# Substitutions in a nanobody designed against GreA

The target was GreA from Bacteroidota, a transcription elongation factor. The site lay in the C-terminal part of the sequence, on a surface of strands, loops and a short helical segment.

Target sequence: METPTYLTKEGFEKLKNKLNKLIHEERPQIAQMIAEAREKGDITENAEYDAAKDAQSKLENEISQLQLLLANVKIIEEDEIDKSQVRILTVVTIKNLSNNQIISYKLVPDKEADLKQKHLGINSPVAQALLGKKIDDIVEINVPAGIIKYKILKIE

Starting nanobody: QVQLVESGGGLVQAGGSLRLSCAASGRTDGIDYMGWFRQAPGKERESVAAIRLSDGSTHYADSVKGRFTISRDNSKNTVYLQMNSLKPEDTAVYYCAAAEPEWFTGLNVYQYWGQGTQVTVSS

Co-folded model of the target and the binder:
Amino acid sequence: METPTYLTKEGFEKLKNKLNKLIHEERPQIAQMIAEAREKGDITENAEYDAAKDAQSKLENEISQLQLLLANVKIIEEDEIDKSQVRILTVVTIKNLSNNQIISYKLVPDKEADLKQKHLGINSPVAQALLGKKIDDIVEINVPAGIIKYKILKIE
Amino acid sequence: QVQLVESGGGLVQAGGSLRLSCAASGRTDGIDYMGWFRQAPGKERESVAAIRLSDGSTHYADSVKGRFTISRDNSKNTVYLQMNSLKPEDTAVYYCAAAEPEWFTGLNVYQYWGQGTQVTVSS
């Protein structure tokens, strides 16, 4: 009973390209490393062989995880999103009421989260608190230092 | 999931002491902060104390500094709030909360909450 993975078209292509690189570039490179390590003698005490086998295991796990993820994808289109409320794929601008700092996040599928672009994954606690809210709503976030209050300034 | 159960509340005279306990169960290995909040009738909920489980550092509200101490029993996944020199103003429902670190925002947002335990301080 698997729920689908939601991605944008761009996010899907990015992950497909990554999987292709793992299969067609990294997998052969590691296979070559293993073959070269075998030629150096006793594999039971061969550090190069052990390191290559460990890298192979990690690579095959990554390939498997990506194959499973990509097999169950639903594409989300931006033009289908109601922007009267905070929703996935909207850009929400919030003001921290204690220090007046203003920040914008685009809410994206978790697999497309990107800190540098301020693309906040939808299952982040901050995103969850913002979902469904409207302009001028006050959202409260409970943290160890106290309560952070954000005012929603814009949804786009 | 994580469940939090508070205990140790009750009625006490001003100047007295109480010790609250909060037992965490379930998938607790991701929790990095636990803390206590309180809410008096007609007032907003406020933070009381927090402890970071990875390094033991603590934070206290100004109104309780020097009177309340938060601590943890690592072997039992339990957090305590020792409340000394209690005042009628400390009367509230006390809630335990737990947070996992969120890598993107850098915030520890409290996601798990207990049911609350009543503390009543009579004059």

Residues are numbered sequentially along each chain, not by an antibody convention. All structures and binding outcomes reported here were predicted by computation, not measured.

The starting binder engaged the site mainly through CDR3, with support from CDR1, CDR2 and the framework. Each mutant was made from the best design so far and compared with it.

## 1. T105D

The binder's Thr105, in CDR3, rested against target Val126. With aspartate there, the mutant scored about level with the start and was not kept. Asp105 hydrogen-bonded to target Asn96 and Tyr150 and touched Ile103. The neighbouring Phe104 traded target Asp114, Leu115 and Lys118 for Ile103, Val126 and Tyr150. The cost of desolvating a carboxylate may have offset the new bonds.

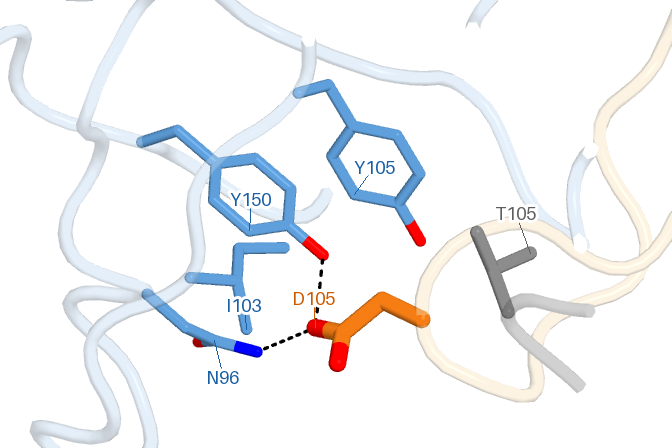
T105D near target Asn96, Ile103, Tyr105 and Tyr150, with the old binder laid onto the new pose, the old side chain gray, the new one orange and target residues blue. Here and below, any dashes link polar atoms that lie close in one sampled model; a bond that most other predictions lack is treated as absent in the text.

## 2. Y33R

Tyr33 of the binder's CDR1 lay against target Pro144. The arginine mutant scored far below the start, and no reliable binding pose was predicted. Aromatic rings stack well on proline, and a flexible, charged chain was probably a poor replacement.

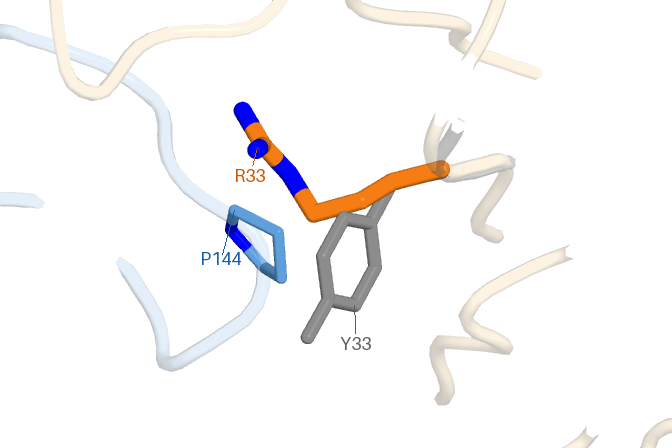
Y33R beside target Pro144, with the mutant laid onto the earlier pose.

## 3. T105D and L107Y

Two CDR3 residues changed together: Thr105, which touched target Val126, and Leu107, which touched target Ile148. The pair scored above the start and became the best design so far.

Asp105 again bonded to target Asn96 and Tyr150, and Phe104 shifted similarly, now also reaching target Ile94. Tyr107 kept the Ile148 contact and added packing on Val143 and a hydrogen bond to Asn96. Since T105D alone had been neutral, the tyrosine probably supplied the gain, though it may have needed the aspartate nearby.

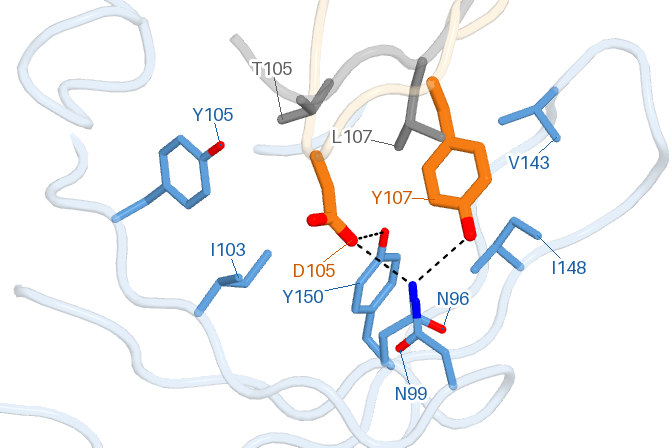
T105D and L107Y near target Asn96, Val143, Ile148 and Tyr150, with the old binder laid onto the new pose.

## 4. H59Y

His59, in the binder's CDR2, only grazed target Pro144 and Ala145. Tyrosine left the design's standing essentially unchanged and was not adopted. The larger ring packed on Ala145, but binder Asn108 lost contact with Pro144, perhaps cancelling the benefit.

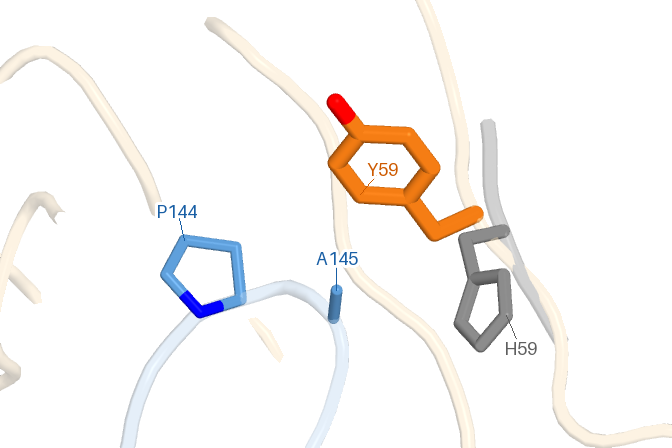
H59Y beside target Pro144 and Ala145.

## 5. Q111R

Gln111, near the end of CDR3, contacted target Pro125. Replacing it with arginine gave a mutant that scored above the best design so far and was carried forward. Arg111 touched the same proline, so the contacts did not explain the gain. Its longer reach or positive charge may have helped.

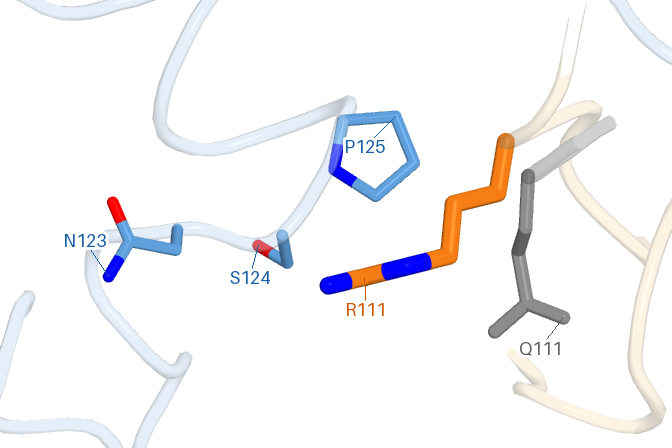
Q111R near target Asn123, Ser124 and Pro125.

## 6. H59Y

This substitution was repeated with Arg111 present, where His59 still made only marginal contact with target Pro144 and Ala145. The mutant scored neither clearly above nor below its parent, so histidine stayed. The earlier exchange of contacts recurred, and binder Ser47 gained a hydrogen bond to the Pro144 backbone without evident benefit.

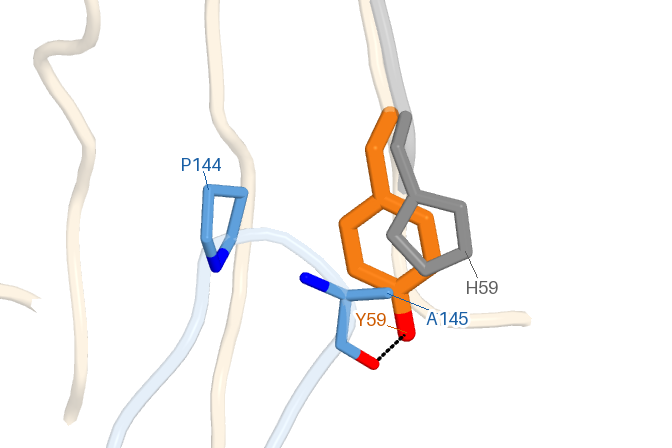
H59Y with target Pro144 and Ala145.

## 7. Y107F and Y110K

The binder's Tyr107 bonded to target Asn96 and lay on Val143 and Ile148. Its Tyr110 formed a backbone-to-backbone hydrogen bond with target Asn142 and covered Asn142, Val143 and Pro144. The double mutant scored far below the best design so far, with no dependable pose. Losing the hydroxyl at 107, exchanging a ring for a charge at 110, or both could have been responsible.

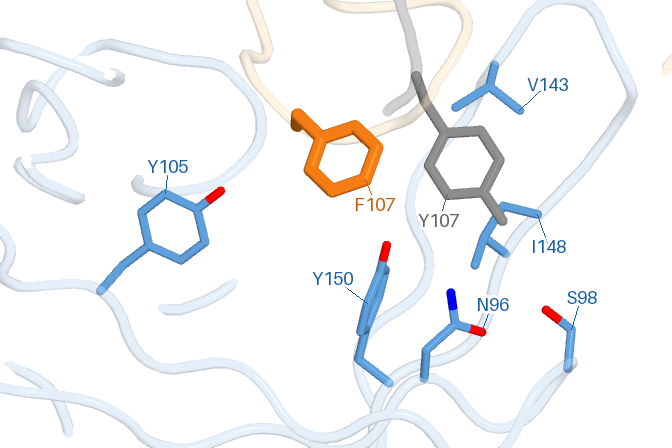
Y107F near target Asn96, Val143 and Ile148, with the mutant laid onto the earlier pose.

## 8. D105F and R111M

Binder Asp105 held hydrogen bonds to target Asn96 and Tyr150, while Arg111 lay on target Pro125. With both made hydrophobic, the design scored far below its parent and could not be placed confidently. Phenylalanine cannot make the aspartate's side-chain bonds and might crowd the site, while methionine lacks arginine's charge. Their effects could not be separated.

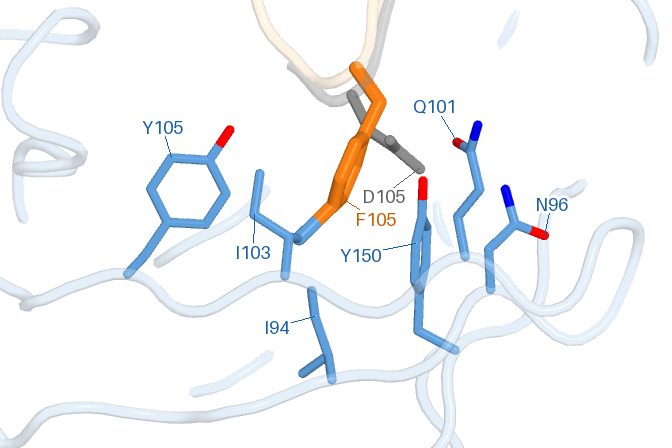
D105F near target Asn96, Ile103, Tyr105 and Tyr150.

## 9. Y107L

Binder Tyr107, which touched target Asn96, Val143 and Ile148, was returned to leucine. The reversion scored below the best design so far. Leu107 still packed on Val143 and Ile148 but could not bond to Asn96, suggesting that tyrosine's hydroxyl, and possibly its ring, offered something a plain hydrophobic chain did not.

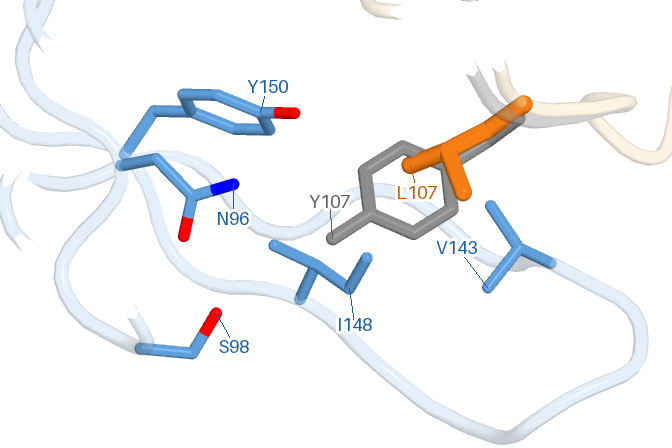
Y107L near target Asn96, Val143 and Ile148.

## 10. Y107F and R111S

These substitutions replaced the binder's Tyr107, bonded to target Asn96, and Arg111, resting on target Pro125. The resulting design scored far below its parent. Phe107 retained the packing on Val143 and Ile148 without the hydrogen bond, and the short Ser111 hardly reached Pro125. Both losses plausibly contributed, in unknown proportion.

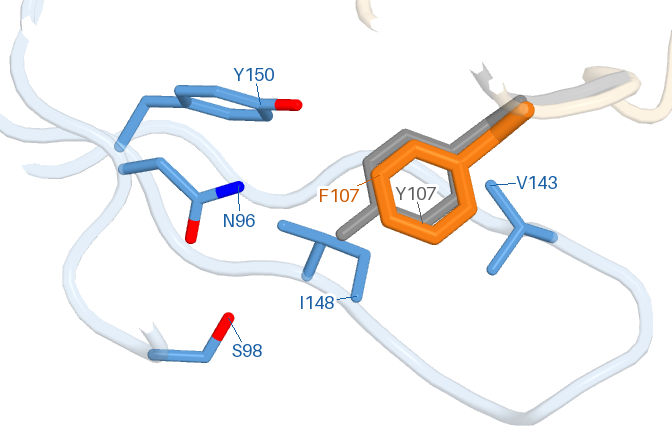
Y107F near target Asn96, Val143 and Ile148.

## 11. Y110F

Binder Tyr110 ran along target Asn142, Val143 and Pro144. The phenylalanine mutant scored on a par with the best design so far, and tyrosine was retained. Phe110 preserved the packing and the backbone bond to Asn142, while binder His59 settled against Pro144. The hydroxyl therefore appeared dispensable here.

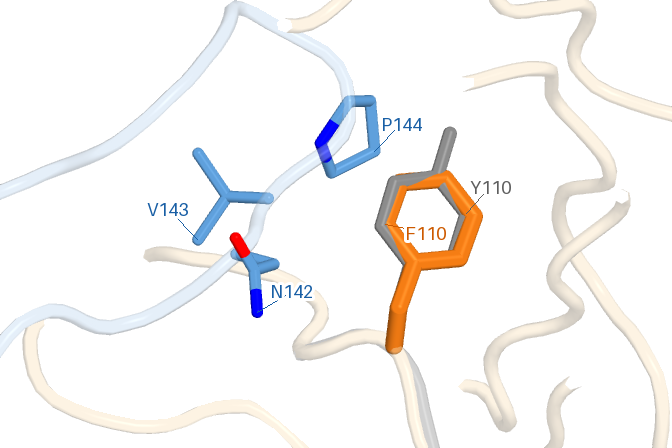
Y110F along target Asn142, Val143 and Pro144.

## 12. F104W and Y110F

Phe104 of CDR3 sat among target Ile94, Ile103, Tyr105, Leu120, Val126 and Tyr150, and Tyr110 lay along Asn142 to Pro144. Changing both gave a mutant that scored below the best design so far.

Trp104 kept most of these neighbours but lost Leu120, and Phe110 behaved as before. Binder Glu102 and His59 gained contacts with target Leu115 and Pro144, respectively. Because Y110F alone was neutral, the likely cause was a poorer fit of the bulky indole in this hydrophobic pocket.

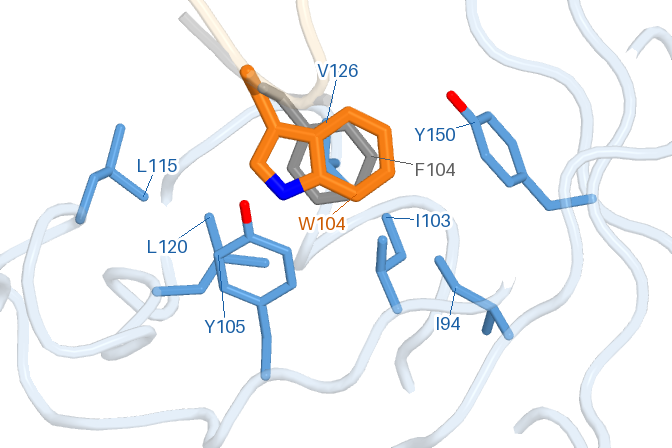
F104W among target Ile94, Ile103, Tyr105, Leu120, Val126 and Tyr150.

## 13. V109I

The binder's Val109, in CDR3, nestled against target Pro125, Val126 and Ile141. With isoleucine, the design scored below its parent. The contacts were the same and offered no explanation, although the space may have been too tight for an extra carbon.

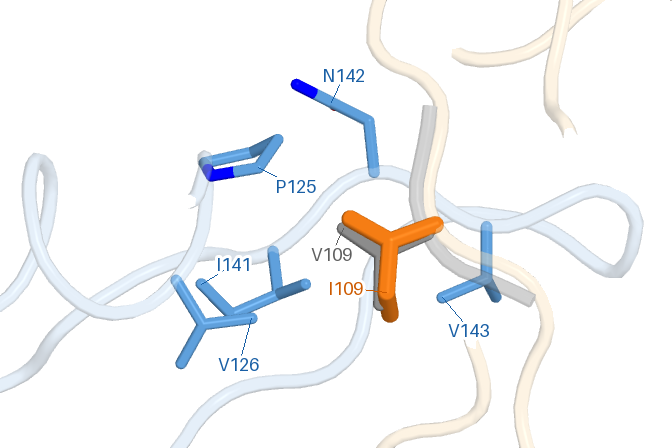
V109I near target Pro125, Val126 and Ile141.

## 14. W103L

By this stage Trp103 of CDR3 only brushed target Leu115. The leucine mutant scored above the best design so far and replaced it. Leu103 had equally little contact, but the adjacent Glu102 now packed on Leu115. Removing a large, mostly unengaged ring may have let the loop settle, although the same Glu102 contact had also appeared in mutant 12.

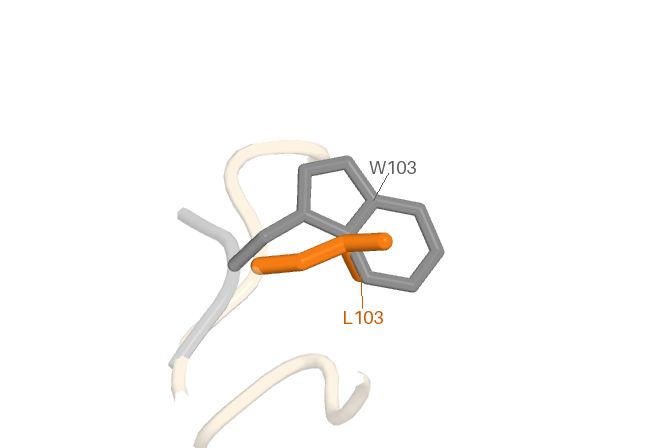
W103L, with no target residue close enough to be drawn.

## 15. F104Y and Y110F

Binder Phe104 occupied the pocket formed by target Ile103, Tyr105, Leu120, Val126 and Tyr150, and Tyr110 still covered Asn142 to Pro144. This pair of substitutions scored far below the best design so far.

Tyr104 left the pocket for target Lys116 and Lys118, keeping only Tyr105, with which it formed a backbone hydrogen bond. Binder Asp105 lost its bond to target Asn96, and Glu102 moved from target Leu115 to Ser124 and Pro125. Phe110 kept its contacts and had been tolerated earlier, so the pocket probably could not accommodate the hydroxyl at 104.

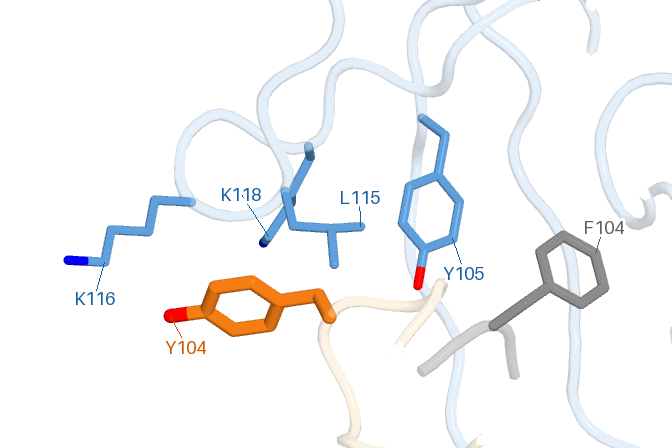
F104Y near target Tyr105, Leu115, Lys116 and Lys118, with the old binder laid onto the new pose.

## 16. D105G and Y110K

The substitutions removed the side chains of binder Asp105, bonded to target Asn96 and Tyr150, and Tyr110, packed along Asn142 to Pro144. The mutant scored far below its parent and yielded no credible pose. Glycine may have loosened the loop besides losing those bonds. Y110K had also featured in mutant 7, which made it suspect, but it was never tested alone.

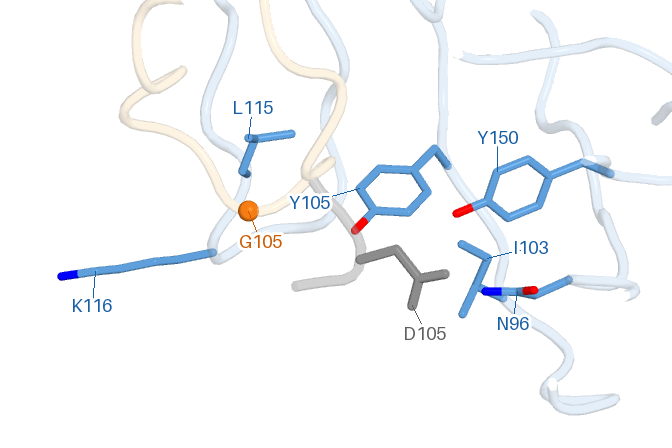
D105G near target Asn96, Ile103 and Tyr150, with the mutant laid onto the earlier pose.

## The final design and what the target favored

The best design overall was mutant 14, carrying W103L, T105D, L107Y and Q111R. It scored far above the start, with a confidently predicted interface in which Arg111 also hydrogen-bonded to the backbone of target Asn123.

Final nanobody: QVQLVESGGGLVQAGGSLRLSCAASGRTDGIDYMGWFRQAPGKERESVAAIRLSDGSTHYADSVKGRFTISRDNSKNTVYLQMNSLKPEDTAVYYCAAAEPELFDGYNVYRYWGQGTQVTVSS

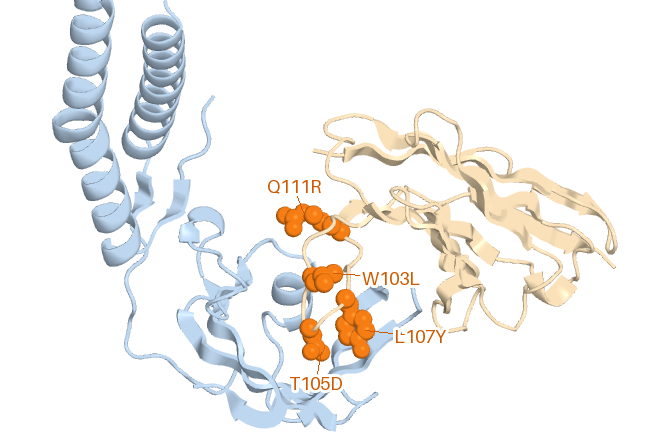
The final complex, with the target pale blue, the binder pale orange and side chains that differ from the start as orange spheres.

The predictions favored a closely fitted CDR3, with phenylalanine at binder position 104 in the hydrophobic pocket and valine at 109 against target Pro125, Val126 and Ile141. They favored tyrosine at 107, combining nonpolar packing with a bond to target Asn96, alongside Asp105, which was neutral alone. Around target Pro144, they supported keeping binder Tyr33 and either tyrosine or phenylalanine at 110, whose backbone paired with target Asn142. Arginine was preferred to glutamine at binder position 111, and leucine to tryptophan at 103.

The predictions argued against larger or more polar rings at binder position 104, isoleucine at 109, leucine at 107 and arginine at 33. Lysine at 110 and replacements of Asp105 or Arg111 fared badly too, though only in double mutants. Tyrosine at 59 brought no predicted benefit.